A binder for this site has to reconcile two kinds of chemistry. A helix studded with charged side chains runs beside nonpolar patches on neighbouring strands and loops, so the binder must cover greasy surface while leaving the charges with either water or a suitable partner. The target is a portion of a calcium/calmodulin-dependent protein kinase type II alpha chain-like protein from Endopterygota, and the binder is a nanobody. Every structure and binding outcome described here comes from computation, and none has been measured.

Target sequence: MAVPMACTRFSDNYDLKEELGKGAFSVVRRCVQKSTGLEFAAKIINTKKLSARDFQKLEREARICRKLQHPNIVRLHDSIQEENFHYLVFDW

Starting nanobody: QVQLVESGGGLVQVGGSLRLSCVVSGSVFYPSTMGWYRQAPGKRREMVADIFFDGDADYAGSVKGRFTISRDNAKKTSYLQMNNVKPEDTGVYYCRLEFLFDYWGQGTQVTVSS

Here is the predicted structure of the unmutated complex.
Amino acid sequence: MAVPMACTRFSDNYDLKEELGKGAFSVVRRCVQKSTGLEFAAKIINTKKLSARDFQKLEREARICRKLQHPNIVRLHDSIQEENFHYLVFDW
Amino acid sequence: QVQLVESGGGLVQVGGSLRLSCVVSGSVFYPSTMGWYRQAPGKRREMVADIFFDGDADYAGSVKGRFTISRDNAKKTSYLQMNNVKPEDTGVYYCRLEFLFDYWGQGTQVTVSS
Repeated sequence: MAVPMACTRFSDNYDLKEELGKGAFSVVRRCVQKSTGLEFAAKIINTKKLSARDFQKLEREARICRKLQHPNIVRLHDSIQEENFHYLVFDW
Repeated sequence: QVQLVESGGGLVQVGGSLRLSCVVSGSVFYPSTMGWYRQAPGKRREMVADIFFDGDADYAGSVKGRFTISRDNAKKTSYLQMNNVKPEDTGVYYCRLEFLFDYWGQGTQVTVSS
């Protein structure tokens, strides 16, 4: 069984749009889910530039986001890890 | 719209204590990480302490046992308690709020004198 090396699961399902903001190792862009037309915010993290500490911080953040259901908390819609990037998709 | 305002910086003698505060203003309540970073003249900005939304904290090795970070989510405030300060703690201390967007305060000077 051969796995395509150039497959990008994120771009198969979402279209990236304008930048909404950025952090030290991430950019936040608006994105549109192809199947539904719904809009989200994608936090795009270059995982090859992360220190081990930064990676642990991102994992903790994701776990906290998945566990919290609170009226004023932004919900995590999707989490997609690729070879060089990790995409966190939030309701927008 | 989101602003971070640091306070509590100033002059402190070696071995003394100082408490920094950072208040976040604005409308959005995130499951954010709040942090304190510092920059000495001629050096890169370095992490001092982080505190996650659930209250779990991490520290740089150089400050463990001397500094304590805490947060009050109801007041959208983080605190850095600096005890037993050393000359190498001198620098500009910056508050950071990170989640979707990365926000920084303007910094507050801490100067440790003998």

Residues are numbered sequentially along each chain, not by an antibody scheme. In the starting model, the nanobody's CDR1 lies against target L68, I73 and V74. CDR2 faces the helix, where its aspartates pair with target R53, K57 and R60 and its phenylalanines cover the adjoining surface. CDR3 reaches from target K57 across to the strands bearing L20, V28, K43 and F90. Each round alters the working design, meaning the best nanobody so far, and is compared with it.

Round 1 tests F29P in CDR1, which is predicted to be neutral. The phenylalanine rests against target I73, whereas the proline only grazes V74. Binder Y30 loses its contact with V74, but binder F53 picks up I73 and L100 meets target K43. These shifts may offset one another, and the working design is unchanged.

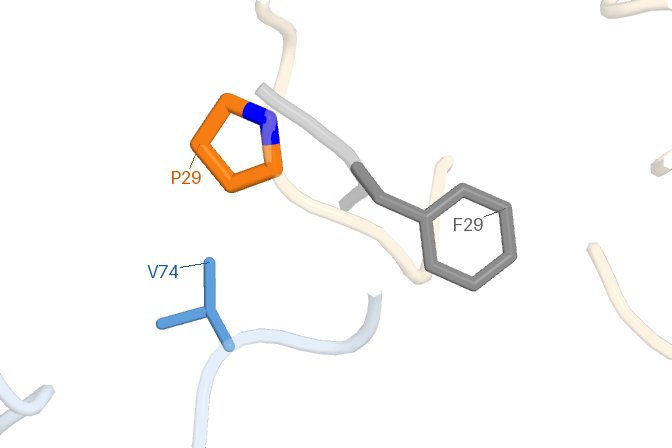
F29P near target V74, with the old binder laid onto the new pose; in the close-ups the old side chain is gray, the new one orange and the target's residues blue. Only one of the repeated predictions is pictured each time, with dashes for its possible hydrogen bonds; the text follows the consensus of the predictions, so the two can differ.

In round 2, D50E in CDR2 leaves predicted binding about where it was. Glutamate preserves the salt bridges to target R53 and K57, and its longer chain also lies along K57, while framework M47 loses touch with R53. The same charge on a longer tether appears to offer no advantage, so D50 stays.

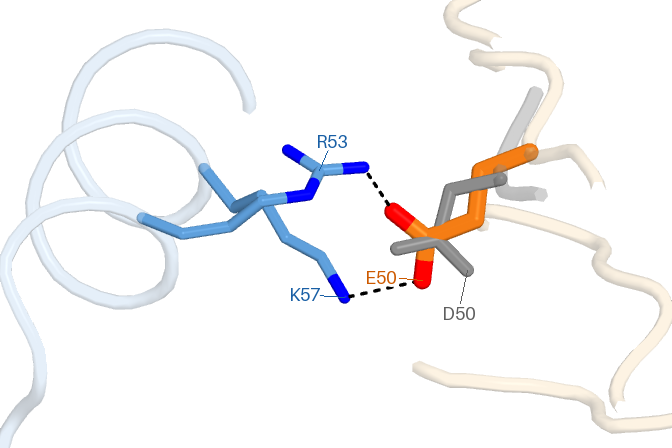
D50E with target R53 and K57.

Round 3 makes Y30F in CDR1, with neither a predicted gain nor a loss. Either ring sits against target V74, and binder F52 adds a contact with target I64. The tyrosine hydroxyl seems to matter little beside a nonpolar partner. The substitution is not kept.

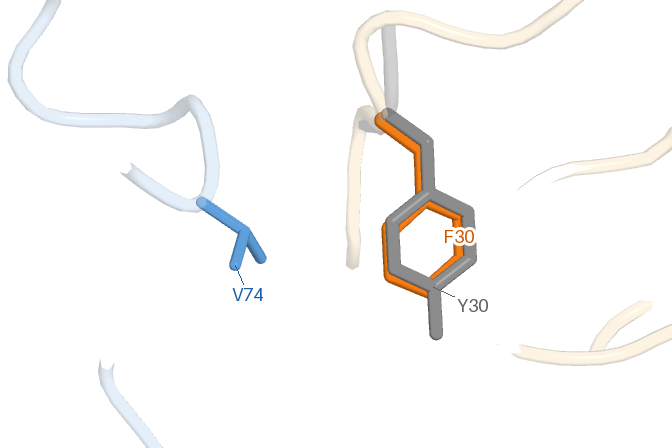
Y30F beside target V74.

F52L, the CDR2 substitution of round 4, is predicted to be neutral. Like phenylalanine, leucine lies against target K57 and R60, whose long hydrocarbon stems offer nonpolar surface, and it also reaches R53. Around it, binder P31, T33 and D56 gain contacts with the helix, while binder M47 and F53 lose hold of target R53 and L68, respectively. An aromatic ring is apparently not essential here, although F52 is retained.

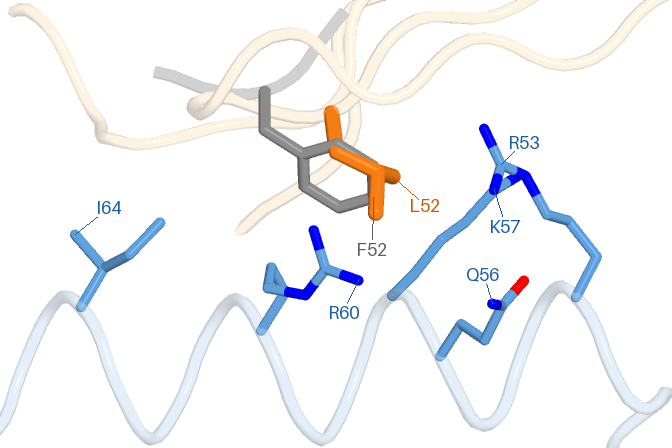
F52L among target R53, Q56, K57, R60 and I64.

Round 5 introduces F29R, and the variant is predicted to bind more tightly. In place of the ring's contact with target I73, residue 29 now lies against V74 and forms a backbone-to-backbone hydrogen bond with it. Binder F53 takes over I73, F52 reaches target I64, and L100 reaches target V28. The arginine has no salt bridge, so the benefit plausibly comes from how the loop settles against the target's main chain. F29R enters the working design.

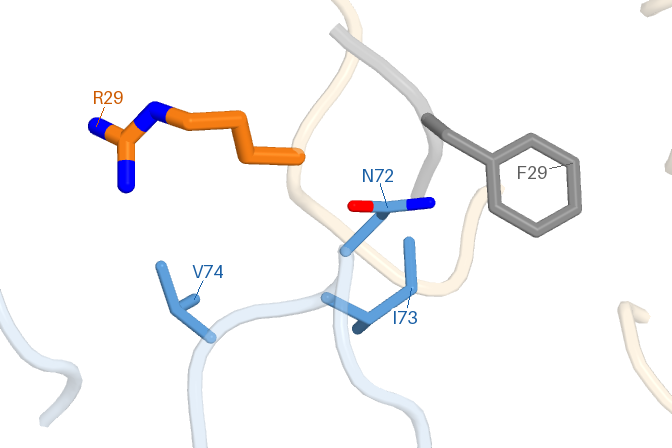
F29R with target N72, I73 and V74.

In round 6, D54N in CDR2 brings a predicted gain. Both side chains touch target I64, and the only other change is that binder Y30 slips away from V74. The contacts alone do not explain the result, but a neutral amide should cost less than a carboxylate to shield from water against an isoleucine. N54 is carried forward with R29.

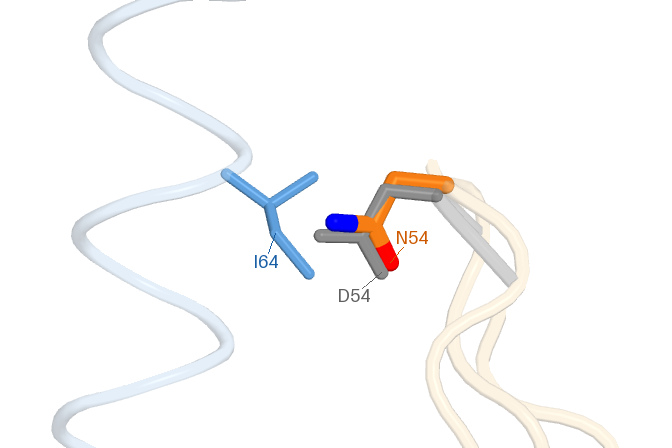
D54N against target I64.

Round 7 tries D50N, which performs on a par with the working design in silico. The salt bridges to target R53 and K57 disappear, leaving asparagine in only faint contact with K57. Ion pairs near solvent often repay little more than the cost of stripping water from their charges, which may be the case here. D50 remains in place.

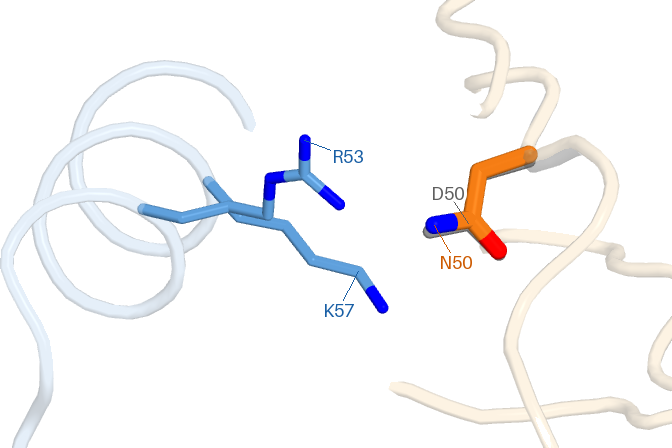
D50N with target R53 and K57.

Round 8 combines R29K/N54D, and the pair is predicted to be deleterious. Lysine keeps the backbone hydrogen bond and the contact with target V74, and aspartate still touches I64. Because N54D undoes the substitution of round 6, returning a charge to that nonpolar spot could account for the loss. The effect of lysine itself is not isolated, and neither substitution is adopted.

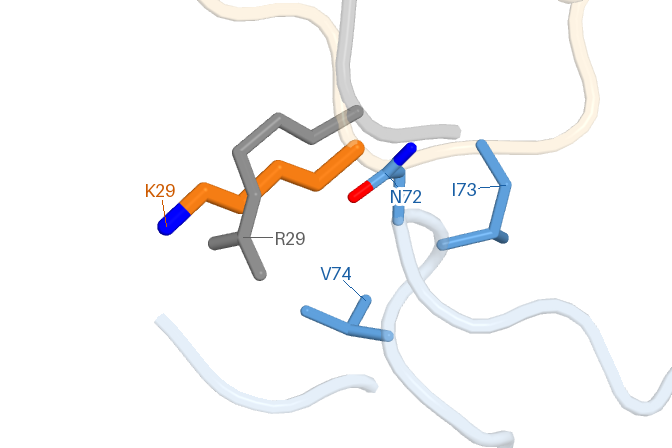
R29K, one of the two substitutions, with target N72, I73 and V74.

In round 9, S32N/D50N outperforms the working design in silico. Residue 32 in CDR1 makes no persistent contact with the target as either serine or asparagine, and N50 again gives up the salt bridges. The new contact is between binder P31 and target F90. Since D50N alone was neutral in the same background, the gain points to S32N or to the combination, perhaps through a change in loop shape that seats the neighbouring proline more deeply. Both substitutions are kept.

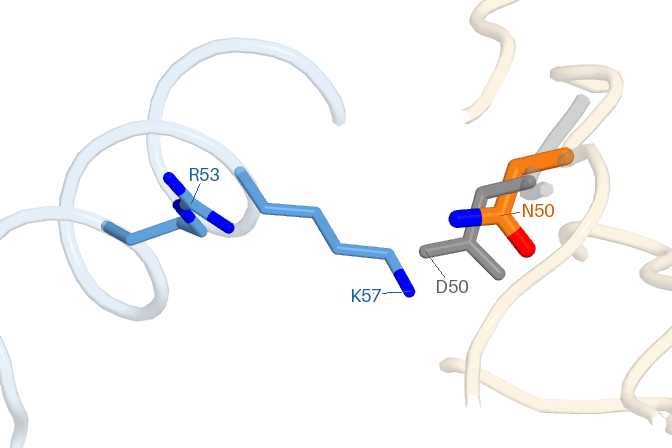
D50N, made here together with S32N, near target R53 and K57.

Round 10 pairs F52W/F99L and produces a large predicted loss. Tryptophan touches the same target residues as F52, namely K57, R60, E61 and I64. In CDR3, leucine keeps the backbone hydrogen bond to target K43 and still meets E61 and F90, but it lacks the phenylalanine's packing against K43, C65 and L88. Binder L100 also loses K43, D58 trades target R60 for R53, and N50 gains a hydrogen bond to K57. An underfilled pocket at position 99 is a reasonable explanation, though the bulk of tryptophan could contribute as well. Both phenylalanines stay.

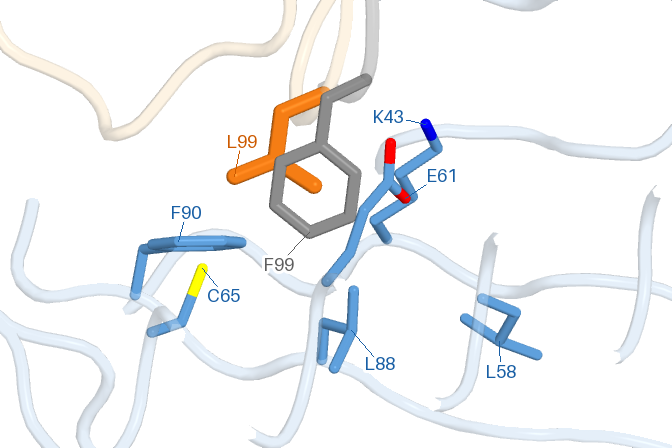
F99L, made together with F52W, among target K43, L58, E61, C65, L88 and F90.

E98D, made in CDR3 in round 11, is predicted to be beneficial. The shorter acid keeps the salt bridge to target K57, and binder T33 now rests against that lysine too. Aspartate also lies near the like charge of target E61, which would ordinarily be a penalty. A shorter, less flexible side chain may hold the ion pair at lower cost and so outweigh the repulsion. D98 joins the working design.

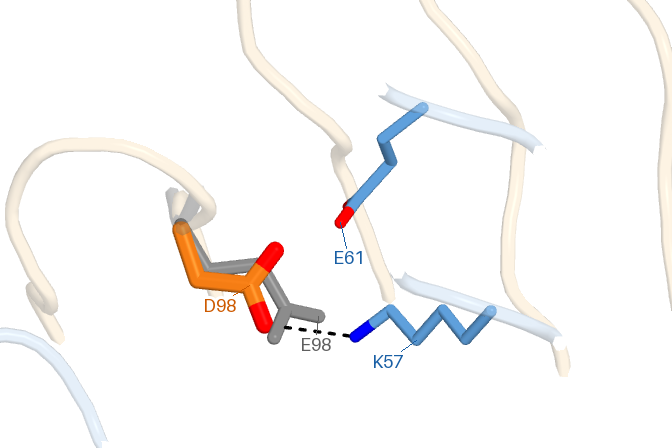
E98D with target K57 and E61.

With D98Y/D102G in round 12, the nanobody is predicted to bind far more weakly. In the working design, D98 pairs with target K57, while D102 lies against G23 and shares a backbone hydrogen bond with K22. The variant cannot be placed reliably on the target, so its contacts are unknown. Losing the ion pair, adding a bulky ring and loosening CDR3 with glycine are all possible causes. The pair is discarded.

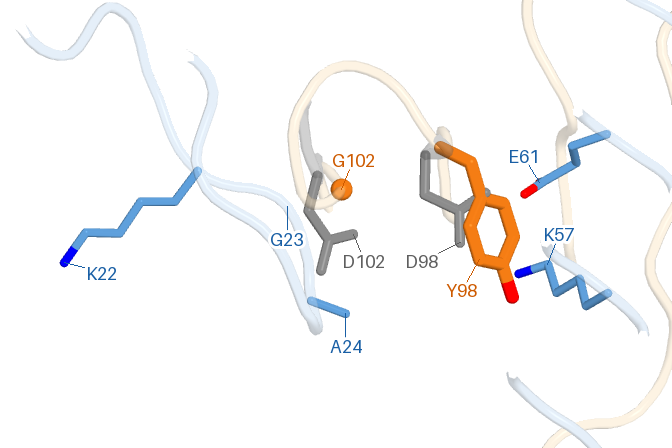
D98Y/D102G, with the variant laid onto the earlier design's pose, near target K22, G23, A24, K57 and E61.

Round 13 tests P31W/N50Q, which is predicted to be strongly deleterious. Proline nestles among target C65, L68, I73 and F90, whereas tryptophan leaves this patch and contacts N72, with a backbone hydrogen bond. Binder R29 and Y30 also shift toward N72, the hydrogen bond from R29 to V74 breaks, and binder F99 and L100 lose their packing against target K43. Glutamine at position 50 does gain a hydrogen bond to K57. The pattern suggests that a large ring displaces CDR1, although the two substitutions are not tested separately. Neither is retained.

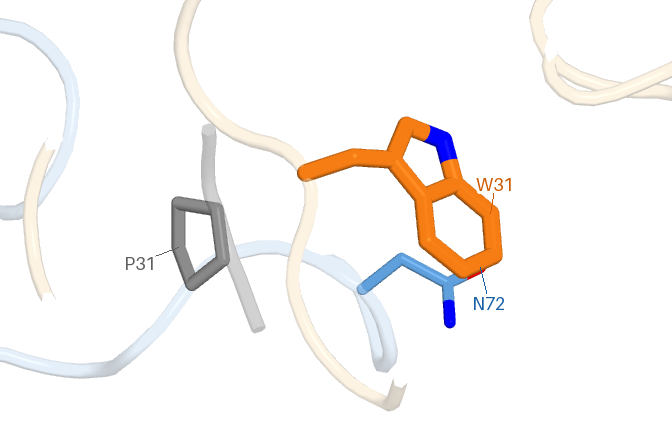
P31W near target N72, with the old binder laid onto the new pose.

Round 14 applies Y30F to the current working design, and the predicted effect is neutral. Both rings now merely brush target I73 and V74, while binder D56 regains a salt bridge to target R60. As in round 3, the hydroxyl appears dispensable. Y30 is left as it is.

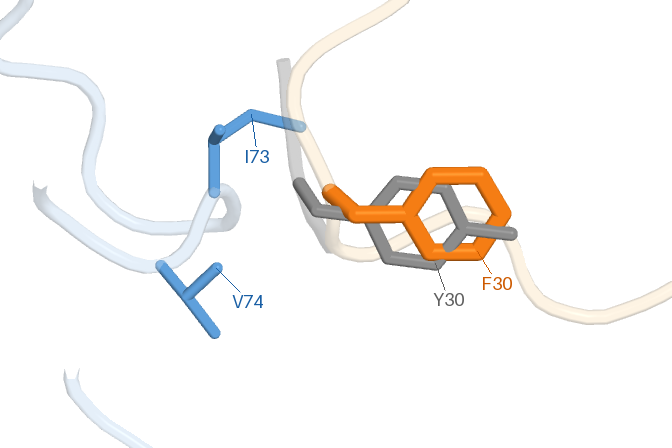
Y30F beside target I73 and V74.

In round 15, R96V in CDR3 underperforms by a wide margin in silico. Arginine sits close to the like charge of target K57, and valine removes that apparent repulsion without making a lasting contact of its own. However, binder F99 loses its packing against target K43, and D102 exchanges its backbone hydrogen bond with K22 for a bond to the backbone of A24. Binder M47 also returns to target R53. R96 may support the shape of CDR3 or balance the nearby acids, a role that its target contacts would not reveal. It stays.

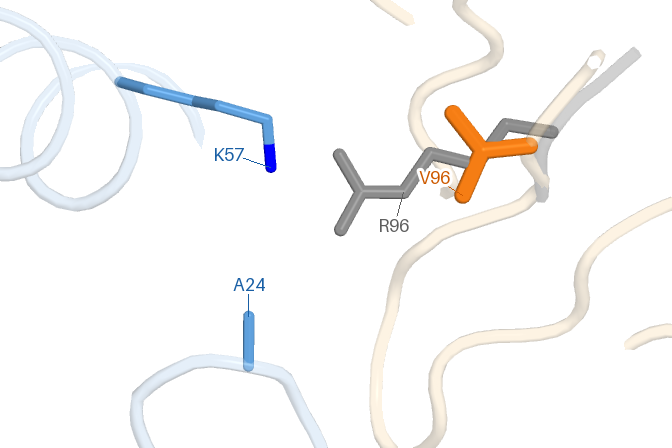
R96V with target A24 and K57.

Round 16 makes F52V, and a large predicted loss follows. Phenylalanine spans target K57, R60, E61 and I64, but valine scarcely reaches I64, and binder T33 loses K57 as well. Leucine was tolerated here in the starting design, so the likely requirement is enough nonpolar length to reach the helix, which the short, branched valine lacks. F52 is retained.

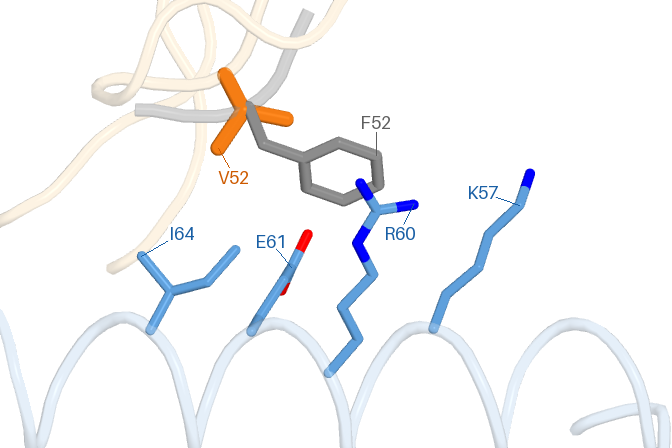
F52V with target K57, R60, E61 and I64.

Round 17 combines R96W/D98N, which is predicted to bind much more weakly. The pair removes both the arginine near target K57 and the acid that bridges to it, and the model finds no dependable bound arrangement. The result agrees with the sensitivity of position 96 in round 15, but it cannot be assigned to either substitution. The working design is unchanged.

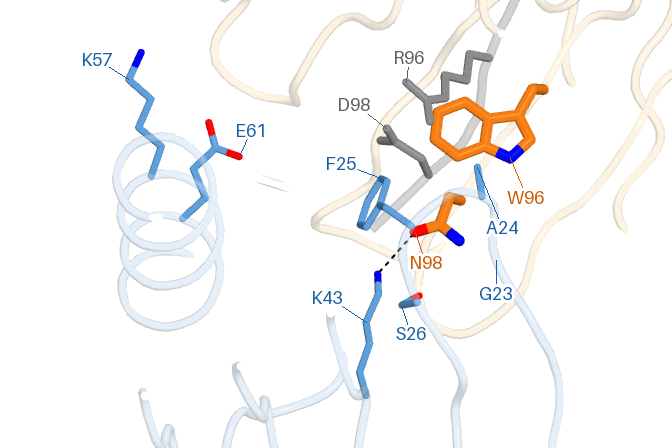
R96W/D98N near target G23, A24, F25, S26, K43, K57 and E61.

The best design overall is the one reached in round 11, carrying F29R/S32N/D50N/D54N/E98D. It far outperforms the starting nanobody in silico, and its interface is modelled with confidence.

Final nanobody: QVQLVESGGGLVQVGGSLRLSCVVSGSVRYPNTMGWYRQAPGKRREMVANIFFNGDADYAGSVKGRFTISRDNAKKTSYLQMNNVKPEDTGVYYCRLDFLFDYWGQGTQVTVSS

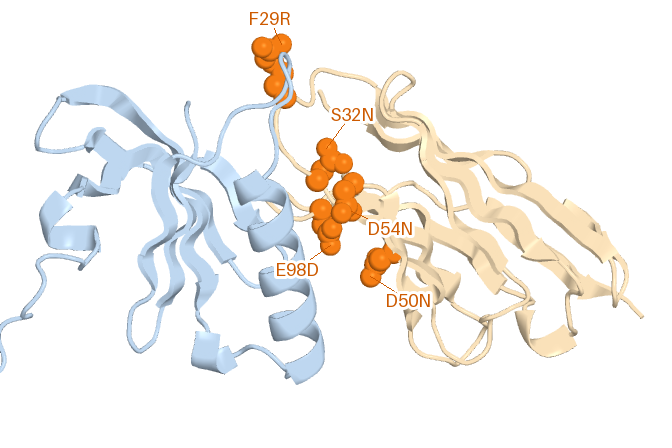
The whole final complex, with the target in pale blue, the binder in pale orange and the side chains that differ from the start as orange spheres.

Against this target, the predictions favor a nonpolar core with side chains of well-matched size. Binder F99 fills the space among target K43, E61, C65, L88 and F90, and the compact P31 fits against C65, L68, I73 and F90. Binder position 52 needs a long hydrophobic side chain, such as phenylalanine or leucine, to cover the helix. Binder F53 covers target L68 and I73, and L100 and F101 extend the interface over the strands, although these positions were never varied.

Around that core, the predictions favor arginine at binder position 29 with its backbone bonded to target V74, a neutral amide at 54 beside target I64, and a short acid at 98 paired with target K57. Asparagines at 32 and 50 are favored as a pair, the charge at 50 is dispensable, and either tyrosine or phenylalanine serves at 30. The models argue against shrinking position 52 to valine and against replacing R96, despite its nearness to a like charge. With less certainty, because the evidence comes from paired substitutions, they also discourage a bulky residue at 31, a smaller one at 99, and stripping the acids from CDR3.